# Reading a nanobody interface on a divergent AAA domain

The target is a divergent AAA domain-containing protein from Bacteroidota, possibly just one domain of it: MEDVVAKTIAGFMNTRGGNLFIGIDDEGKPLGLVENYRCLKKPGRDGFEQYIMQLISTKLGTNYCSLVDVSFYQIEGLDVCHLEIKHAHSPVYLHQDDRSHFYIRTGNGTRELDIPEALNYIEENLNGR

The starting binder is a nanobody (VHH): QVQLQESGGGLVQAGGSLRLSCAASGSISSINTSGWYRQAPGKEREFVAAIFRSGSTAYADSVKGRFTISRDNAKNTVYLQMNSLKPEDTAVYYCAVGLRGAFNFDYWGQGTQVTVSS

A model of the two together, with the target as the first chain:
């Protein structure tokens, strides 16, 4: 779950920005965030927001936290988290296991680019933007 | 690929109502989530409402109780019924959809202007 969220955020930042709901299943049914809250040091919405900001700081970089707005909505009595993600003006790398990865959004998914692909994409889309 | 066409915007007096429509065409069987965002001049785009494949809905606090999102699957159309309109609702309203397996909106309409006069 953490890897999917981090990859998706990075992908949006490297493309045109976007949005993400957390707490909804594949059929659009609300799951809520109760299990996510139990794993947090600080329970509840504030703790989940801090978890999201820590994920961004650790995996992407502290300077990208300002590009993500976190909101919460109740759907059928269950908390659902909404992220509004702004486009970044420089390449955003995902750091994992002492390695850097580069993701973009393509259609309805997040795709990792290899080094030649990433260099070409950055030159064409992120240079000076 | 999915194409979206909004309609129903216009000028309305405060307290009035409008109904926005968003007709989807193309690869519509993959649509999982439909929603509305709005952007006022000089402001960032903000979430307004969503309807999920399950039929569940979500609303921004600023519109809750005044706006209703709904869907007509036979017409492949999503609606936003806007009641008790206020000048602060003035914005370009964008229809958006996300496909199966995604919990975000990747396809966007061109927008329709809603202007609420006092």
């Amino acid at each position: 779950m953490e890897d999917v969220v981090a990859k998706t955020i990075a992908g949006f930042m490297n493309t045109r920005g976007g949005n993400l709901f957390i707490g909804i299943d594949d059929e659009g049914k609300p799951l809520g965030l109760v299990e996510n809250y139990r794993c947090l040091k600080k329970p509840g919405r504030d703790g989940f927001e801090q978890y999201i900001m820590q994920l961004i700081s650790t995996k992407l970089g502290t300077n990208y936290c300002s590009l993500v707005d976190v909101s919460f909505y109740q759907i059928e009595g269950l908390d659902v988290c909404h992220l509004e993600i702004k486009h970044a003006h420089s390449p955003v790398y995902l750091h994992q296991d002492d390695r850097s990865h580069f993701y973009i959004r393509t259609g309805n998914g997040t795709r990792e680019l290899d080094i030649p692909e990433a260099l070409n994409y950055i030159e064409e889309n992120l240079n000076g933007r | 690929q999915v194409q979206l066409q909004e309609s129903g915007g216009g000028l309305v007096q405060a307290g009035g109502s409008l109904r926005l429509s968003c007709a989807a065409s193309g690869s519509i069987s993959s649509i999982n989530t439909s929603g509305w965002y709005r952007q006022a001049p000089g402001k960032e785009r903000e979430f307004v409402a969503a309807i999920f494949r399950s039929g569940s809905t979500a609303y921004a606090d600023s519109v809750k109780g005044r706006f209703t999102i709904s869907r007509d699957n036979a017409k492949n159309t999503v609606y936003l019924q806007m009641n008790s309109l206020k000048p602060e609702d003035t914005a370009v309203y964008y229809c958006a959809v996300g496909l199966r397996g995604a919990f975000n909106f990747d396809y966007w309409g061109q927008g329709t202007q809603v202007t609420v006069s006092s």

The target's site includes strands bearing N19, F21, Y73, I75, H82, E84 and R105, a helix bearing F12, and loops bearing I24 to P30, E76, K86, G107 and N108. The nanobody meets it with CDR2, CDR3 and part of its framework. Numbering runs sequentially along each chain rather than by an antibody scheme.

All structures and binding outcomes here are computed estimates, and none has been measured. Each design is built on and compared with the reference, the best design so far, which is initially the starting binder.

## F103L

In CDR3, the binder's F103 forms a backbone hydrogen bond with target F21 and lies against F21, I24, D25 and D26. Does F103L give better predicted affinity than the reference has?

No, predicted affinity is about equal, and the reference stands. Leucine keeps the backbone bond and the contacts with target I24 and D25, suggesting that a smaller hydrophobic side chain suffices.

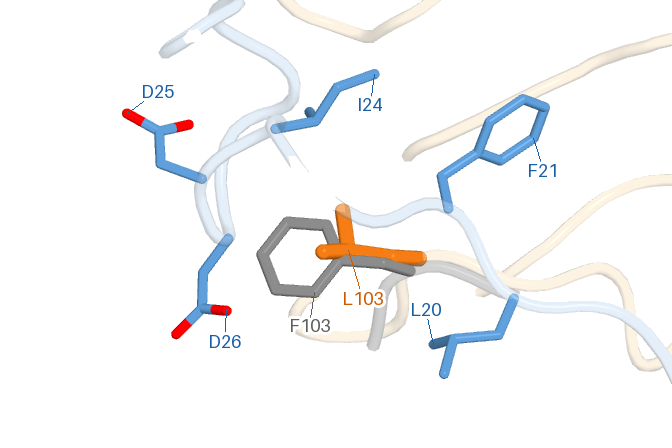
F103L beside target F21, I24, D25 and D26, with the old side chain gray, the new one orange and the target's residues blue. The close-ups each come from a single predicted structure, whose polar contacts are dashed; some don't hold up in repeat predictions, and the text doesn't count them.

## S54N

The binder's S54, in CDR2, hydrogen-bonds to the backbone of target E27 and G28 and rests against G28 and K29. Would S54N strengthen the modelled grip?

No, the modelled grip weakens, so serine stays. Asparagine only grazes the loop, and the hydrogen bonds disappear. The longer side chain probably cannot sit as close to the target's backbone.

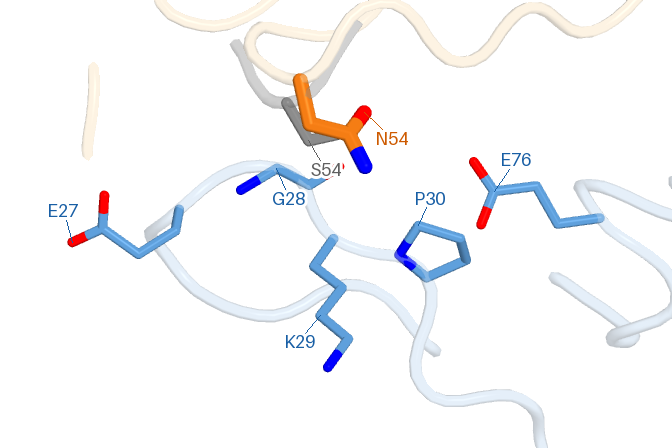
S54N with target E27, G28, K29 and P30.

## R100M+D106N

In CDR3, R100 only brushes target N108, while D106 forms a salt bridge with target R105 and touches G107. Does R100M+D106N make the binder less effective in the prediction?

No, it is predicted to bind about equally well, and the reference is unchanged. The binder's M100 remains peripheral, and N106 trades the salt bridge for a hydrogen bond to the backbone of target G107. The bridge appears dispensable, though the replacements could offset each other.

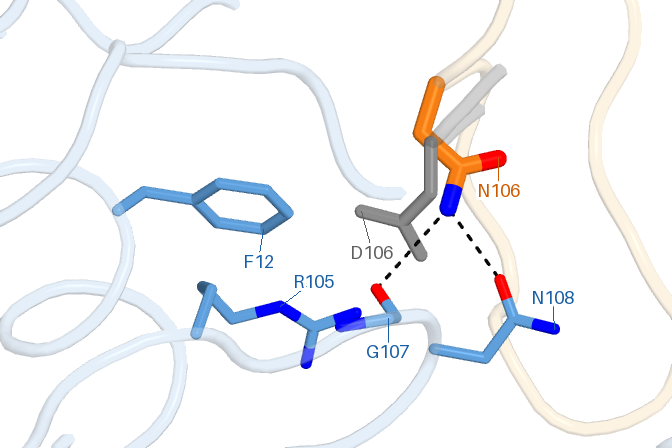
D106N near target F12, R105, G107 and N108.

## L99Q

The binder's L99, in CDR3, leans on target N108. Does L99Q improve on the reference's computed affinity?

No, computed affinity is much the same, and leucine stays. Glutamine hardly reaches target N108, so that side-chain contact probably contributes little.

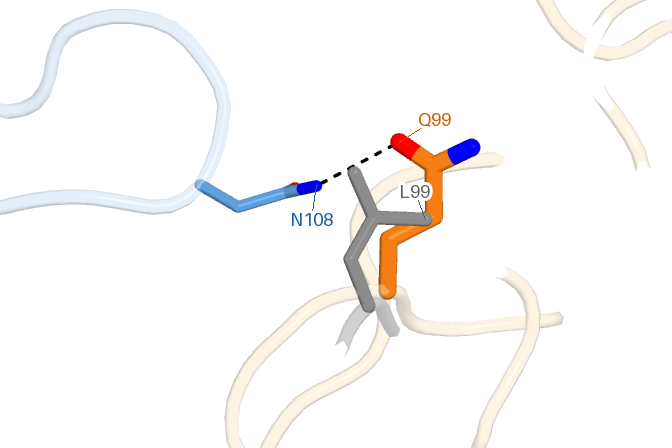
L99Q next to target N108.

## S56H

In CDR2, the binder's S56 hydrogen-bonds to target E76. Would S56H be expected to tighten binding?

No, expected binding stays roughly where it was, and the reference holds. Histidine keeps a hydrogen bond to target E76 and adds contact with P30 and I75, while binder F103 loses its packing against target F21. There seems to be room for a larger hydrogen-bond donor.

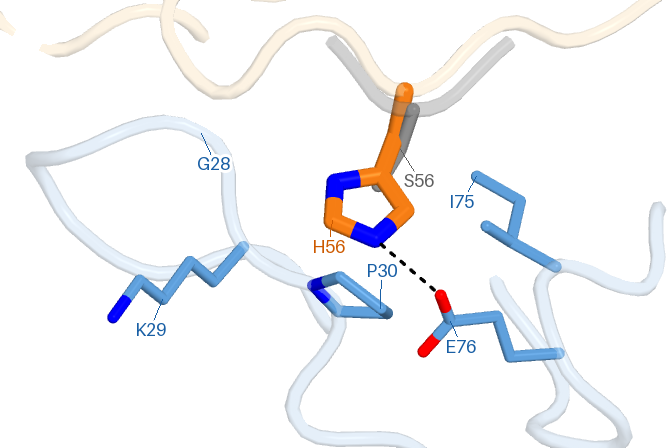
S56H among target P30, I75 and E76.

## T33N+D106E

The binder's T33, in CDR1, has no steady target contact, and D106 pairs with target R105 beside G107. Does T33N+D106E reduce predicted binding?

No, the binder is predicted to be more effective, and this design becomes the reference. Its E106 keeps the salt bridge and reaches target F12, and its F105 now pairs backbone to backbone with target N19. Glutamate's extra length may help, but N33, though still off the interface, could act indirectly, so neither earns sole credit.

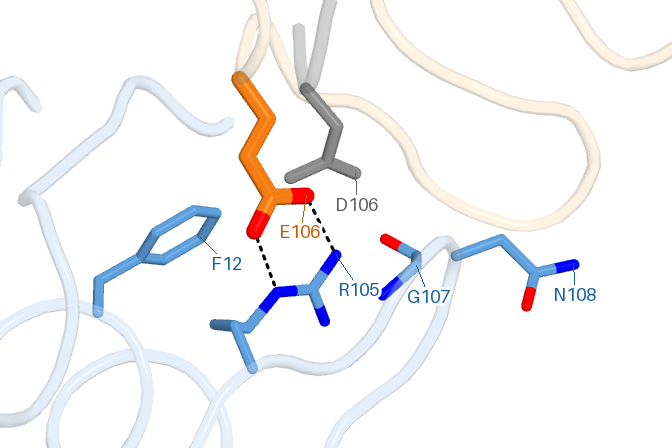
D106E with target F12, R105, G107 and N108.

## R100E+N104P

In the reference's CDR3, R100 skims target N108 and N104 rests on target F12. Does R100E+N104P yield better predicted affinity?

No, predicted affinity is poorer, and both replacements are dropped. The contacts hardly change and do not explain the loss. Proline may strain the loop, or E100 may be unwelcome near this acidic target surface.

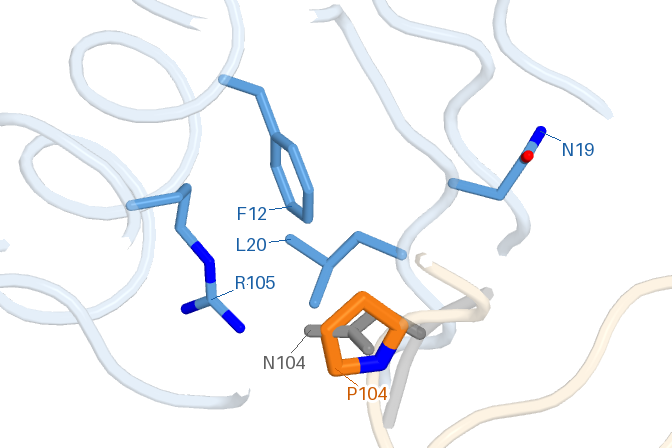
N104P near target F12, N19, L20 and R105.

## A102P

The binder's A102, in CDR3, has only glancing contact with target R105 and N108. Would A102P strengthen the computed grip?

No, the computed grip is weaker, so alanine remains. Proline lies against target I24, D25 and D26 instead, and framework Y37 gains a hydrogen bond to target N19. Despite these additions, a rigid proline may force a less favorable loop shape.

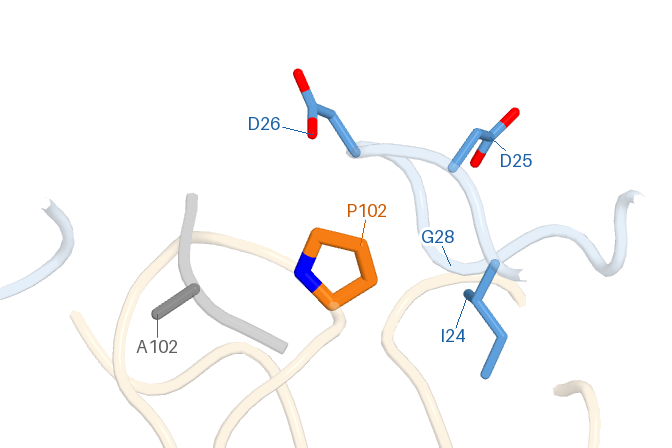
A102P beside target I24, D25 and D26, with the old binder laid onto the new pose.

## S56D

The binder's S56 offers a hydrogen bond to target E76. Does S56D leave the binder less effective in the model?

Yes, modelled binding is far poorer, and the design is set aside. No reliable bound arrangement emerges. Serine and histidine can both donate a hydrogen bond to glutamate, whereas aspartate would probably repel it.

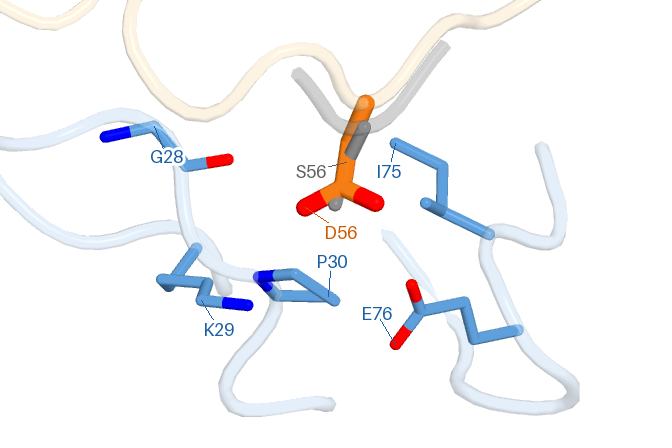
S56D with target G28, K29, P30, I75 and E76.

## E106P

The binder's E106 touches target F12 and forms a salt bridge with target R105. Does E106P raise predicted affinity above the reference's?

No, predicted affinity falls, and glutamate stays. Proline loses both contacts and merely grazes target G107, while binder F105 loses its backbone pairing with target N19. Since the design with N106 managed without the bridge, proline's backbone constraint is a plausible part of the cost.

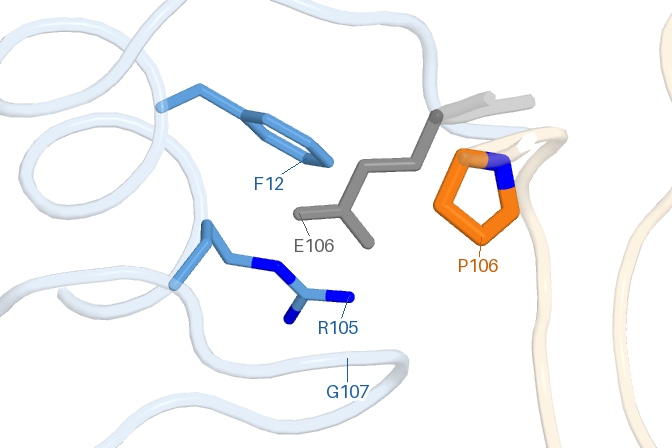
E106P near target F12, R105 and G107.

## F52N+R100K

In CDR2, F52 nestles among target F21, I24, G28 and I75, while CDR3's R100 scarcely meets target N108. Would F52N+R100K firm up the predicted grip?

No, the predicted grip is far weaker, with no dependable placement of the binder, and the reference stands. Taking an aromatic ring out of a hydrophobic patch is a likelier cause than the conservative change at the edge, though neither is tested alone.

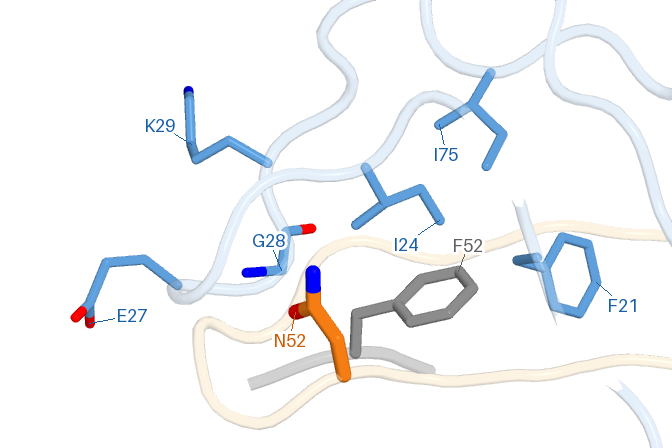
F52N with target F21, I24, G28 and I75, the variant laid onto the earlier design's pose.

## F105Q

The binder's F105, in CDR3, pairs its backbone with target N19 and lies against target F21. Does F105Q make computed binding less effective?

No, computed binding is about equally effective, and phenylalanine is retained. Glutamine preserves both contacts and adds a hydrogen bond to target N19, while framework Y37 switches its hydrogen bond from target H82 to N19. The polar contact may compensate for the missing ring.

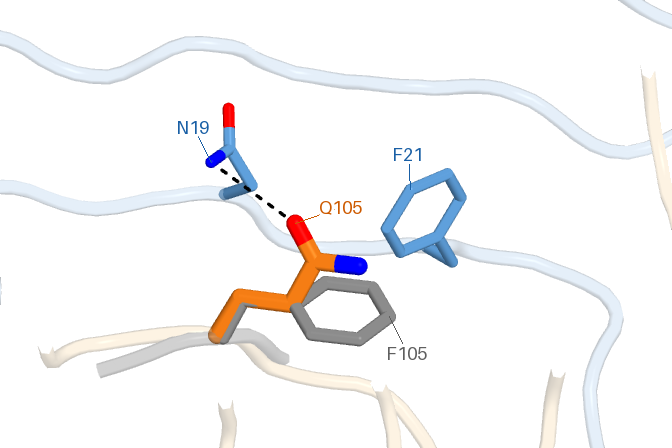
F105Q beside target N19 and F21.

## G101N

The binder's G101, in CDR3, makes no lasting contact with the target. Does G101N give better modelled affinity than the reference has?

Yes, modelled affinity is better, making this the new reference. Asparagine itself only brushes target D26 and N108, but binder N32 and A102 gain hydrogen bonds to the backbone of D26, and binder N104 settles against target N19. Some contacts fade, including binder F105's backbone pairing with N19. Replacing a flexible glycine may favor a loop shape that fits better overall.

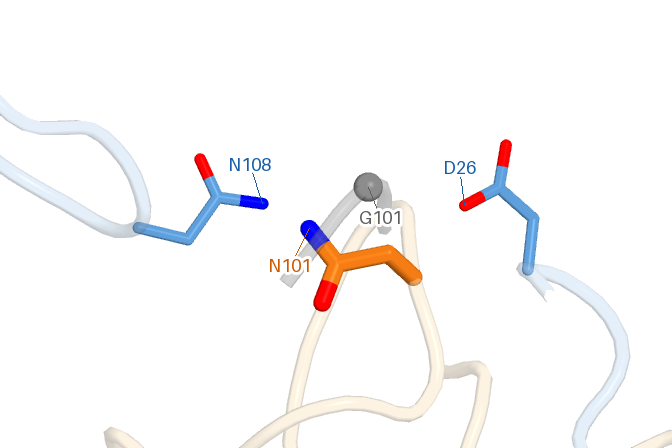
G101N with target D26 and N108.

## F52W+T57K

In CDR2, F52 sits against target F21, I24, G28 and I75, and T57 lightly touches target Q74 and I75. Would F52W+T57K strengthen predicted binding?

Yes, predicted binding strengthens, and both replacements enter the reference. W52 meets the same target residues, and K57 stays marginal. Binder S56 gains a hydrogen bond to the backbone of target G28, while binder A102 trades its bond to target D26 for packing. A larger ring may fill the patch better, and lysine may suit the acidic surroundings, but their effects cannot be separated.

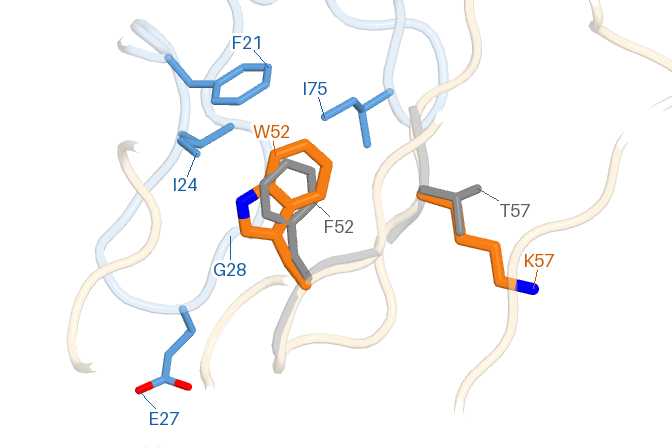
F52W+T57K with target F21, I24, E27, G28 and I75.

## S56D+N104D

The binder's S56 now hydrogen-bonds to target G28 and E76, and its N104 rests on target F12 and N19. Does S56D+N104D lower the binder's expected effectiveness?

Yes, expected binding drops sharply, and neither replacement is kept. D104 gains a salt bridge with target R105, but D56 loses serine's hydrogen bonds and puts negative charge beside target E76. Repulsion there fits the result of S56D alone.

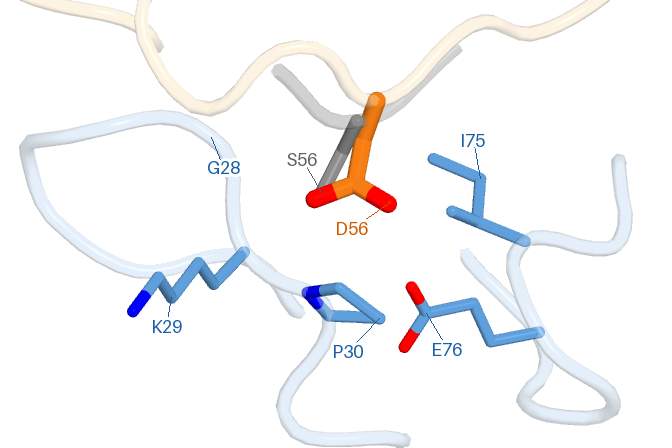
S56D near target G28, P30, I75 and E76.

## S56D+A102P

In the reference, S56 bonds to target G28 and E76, and A102 lies against target D26. Does S56D+A102P deliver better computed affinity?

No, computed affinity is far poorer, and the reference is unchanged. The binder finds no convincing position. Each replacement was unfavorable alone, and charge repulsion probably combines here with a constrained loop.

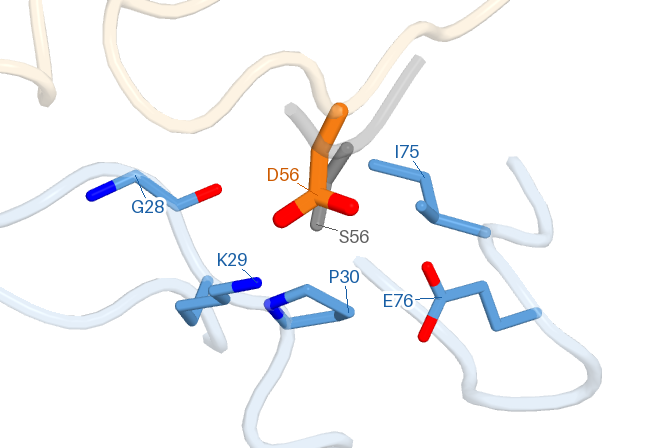
S56D among target G28, K29, P30, I75 and E76.

## A58L+N104D

CDR2's A58 touches target I75, and CDR3's N104 meets target F12 and N19. Would A58L+N104D strengthen the modelled hold on the target?

No, the modelled hold weakens, so both are dropped. L58 reaches target Y73, I75 and V80, and D104 bridges to target R105. However, binder W52 loses contact with target I75, and binder S56 and F105 lose hydrogen bonds to target E76 and N19, respectively. Leucine may crowd its neighbors, though aspartate could share the blame.

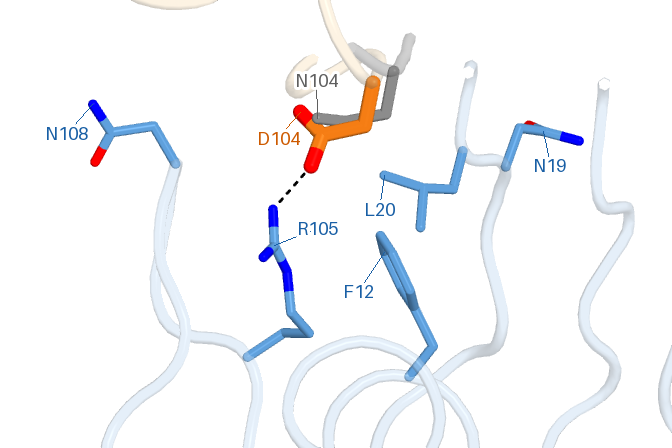
N104D with target F12, N19, R105 and N108.

## R53Y+N104R

CDR2's R53 just grazes target E27, while CDR3's N104 sits against target F12 and N19. Does R53Y+N104R render the binder less effective in the prediction?

Yes, it is predicted to be far less effective, and the reference stands. Y53 remains marginal, while R104 brings positive charge close to target R105, and binder F105 loses packing against target N19. Repulsion is a plausible cause, although removing R53's charge near target E27 may also matter.

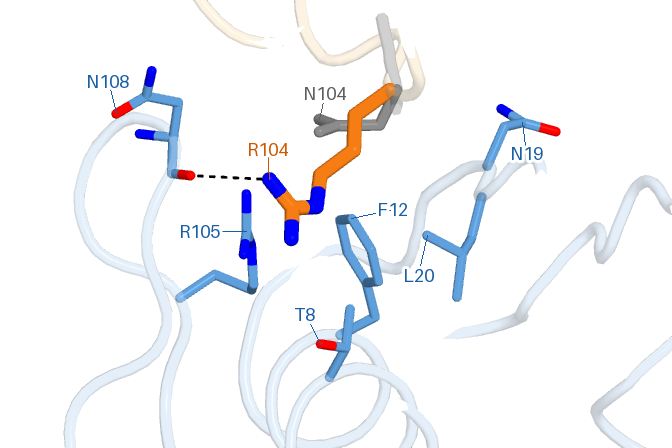
N104R near target F12, N19 and R105.

## What this target wants from a binder

The best design carries T33N+F52W+T57K+G101N+D106E and is predicted to bind far better than the start, with a confidently modelled interface: QVQLQESGGGLVQAGGSLRLSCAASGSISSINNSGWYRQAPGKEREFVAAIWRSGSKAYADSVKGRFTISRDNAKNTVYLQMNSLKPEDTAVYYCAVGLRNAFNFEYWGQGTQVTVSS

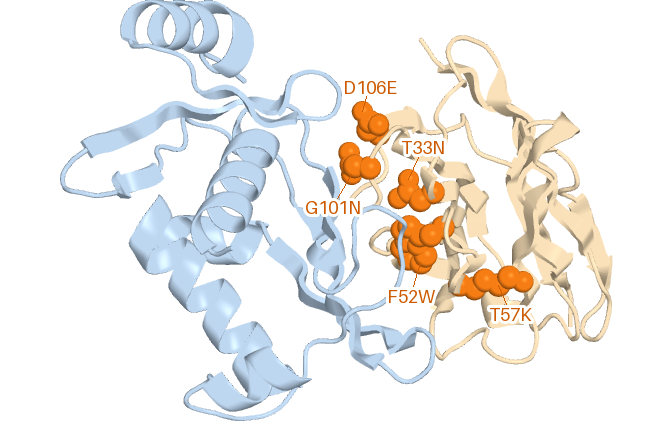
The whole final complex, with the target pale blue, the binder pale orange and the side chains that differ from the start as orange spheres.

In CDR2, the predictions favor a large aromatic residue at 52 against target F21, I24 and I75, a small serine at 54 against the target's loop backbone, and a hydrogen-bond donor at 56 facing target E76. Alanine at 58 remains the safer choice.

In CDR3, they favor asparagine over glycine at 101, a hydrophobic residue at 103, and backbone hydrogen bonds from 103 and 105 to target F21 and N19. Glutamine is tolerated at 99 and 105. Asparagine is preferred at 104, although its alternatives appear only in paired replacements. Glutamate is carried at 106, but it ends up against target N108, so its earlier salt bridge seems optional.

The framework contributes too, though no replacement tests it: Y37 bonds to target H82, E44 and R45 pair with target K86 and E84, and F47 lies against target F21 and Y73.

The predictions disfavor aspartate at 56 most consistently, along with asparagine at 54 and proline at 102 or 106. Paired replacements also caution against a small polar residue at 52 and proline or either charge at 104. Added contacts alone do not ensure better predicted binding: the favored designs keep the hydrophobic patch covered and avoid like charges beside target E76 and R105.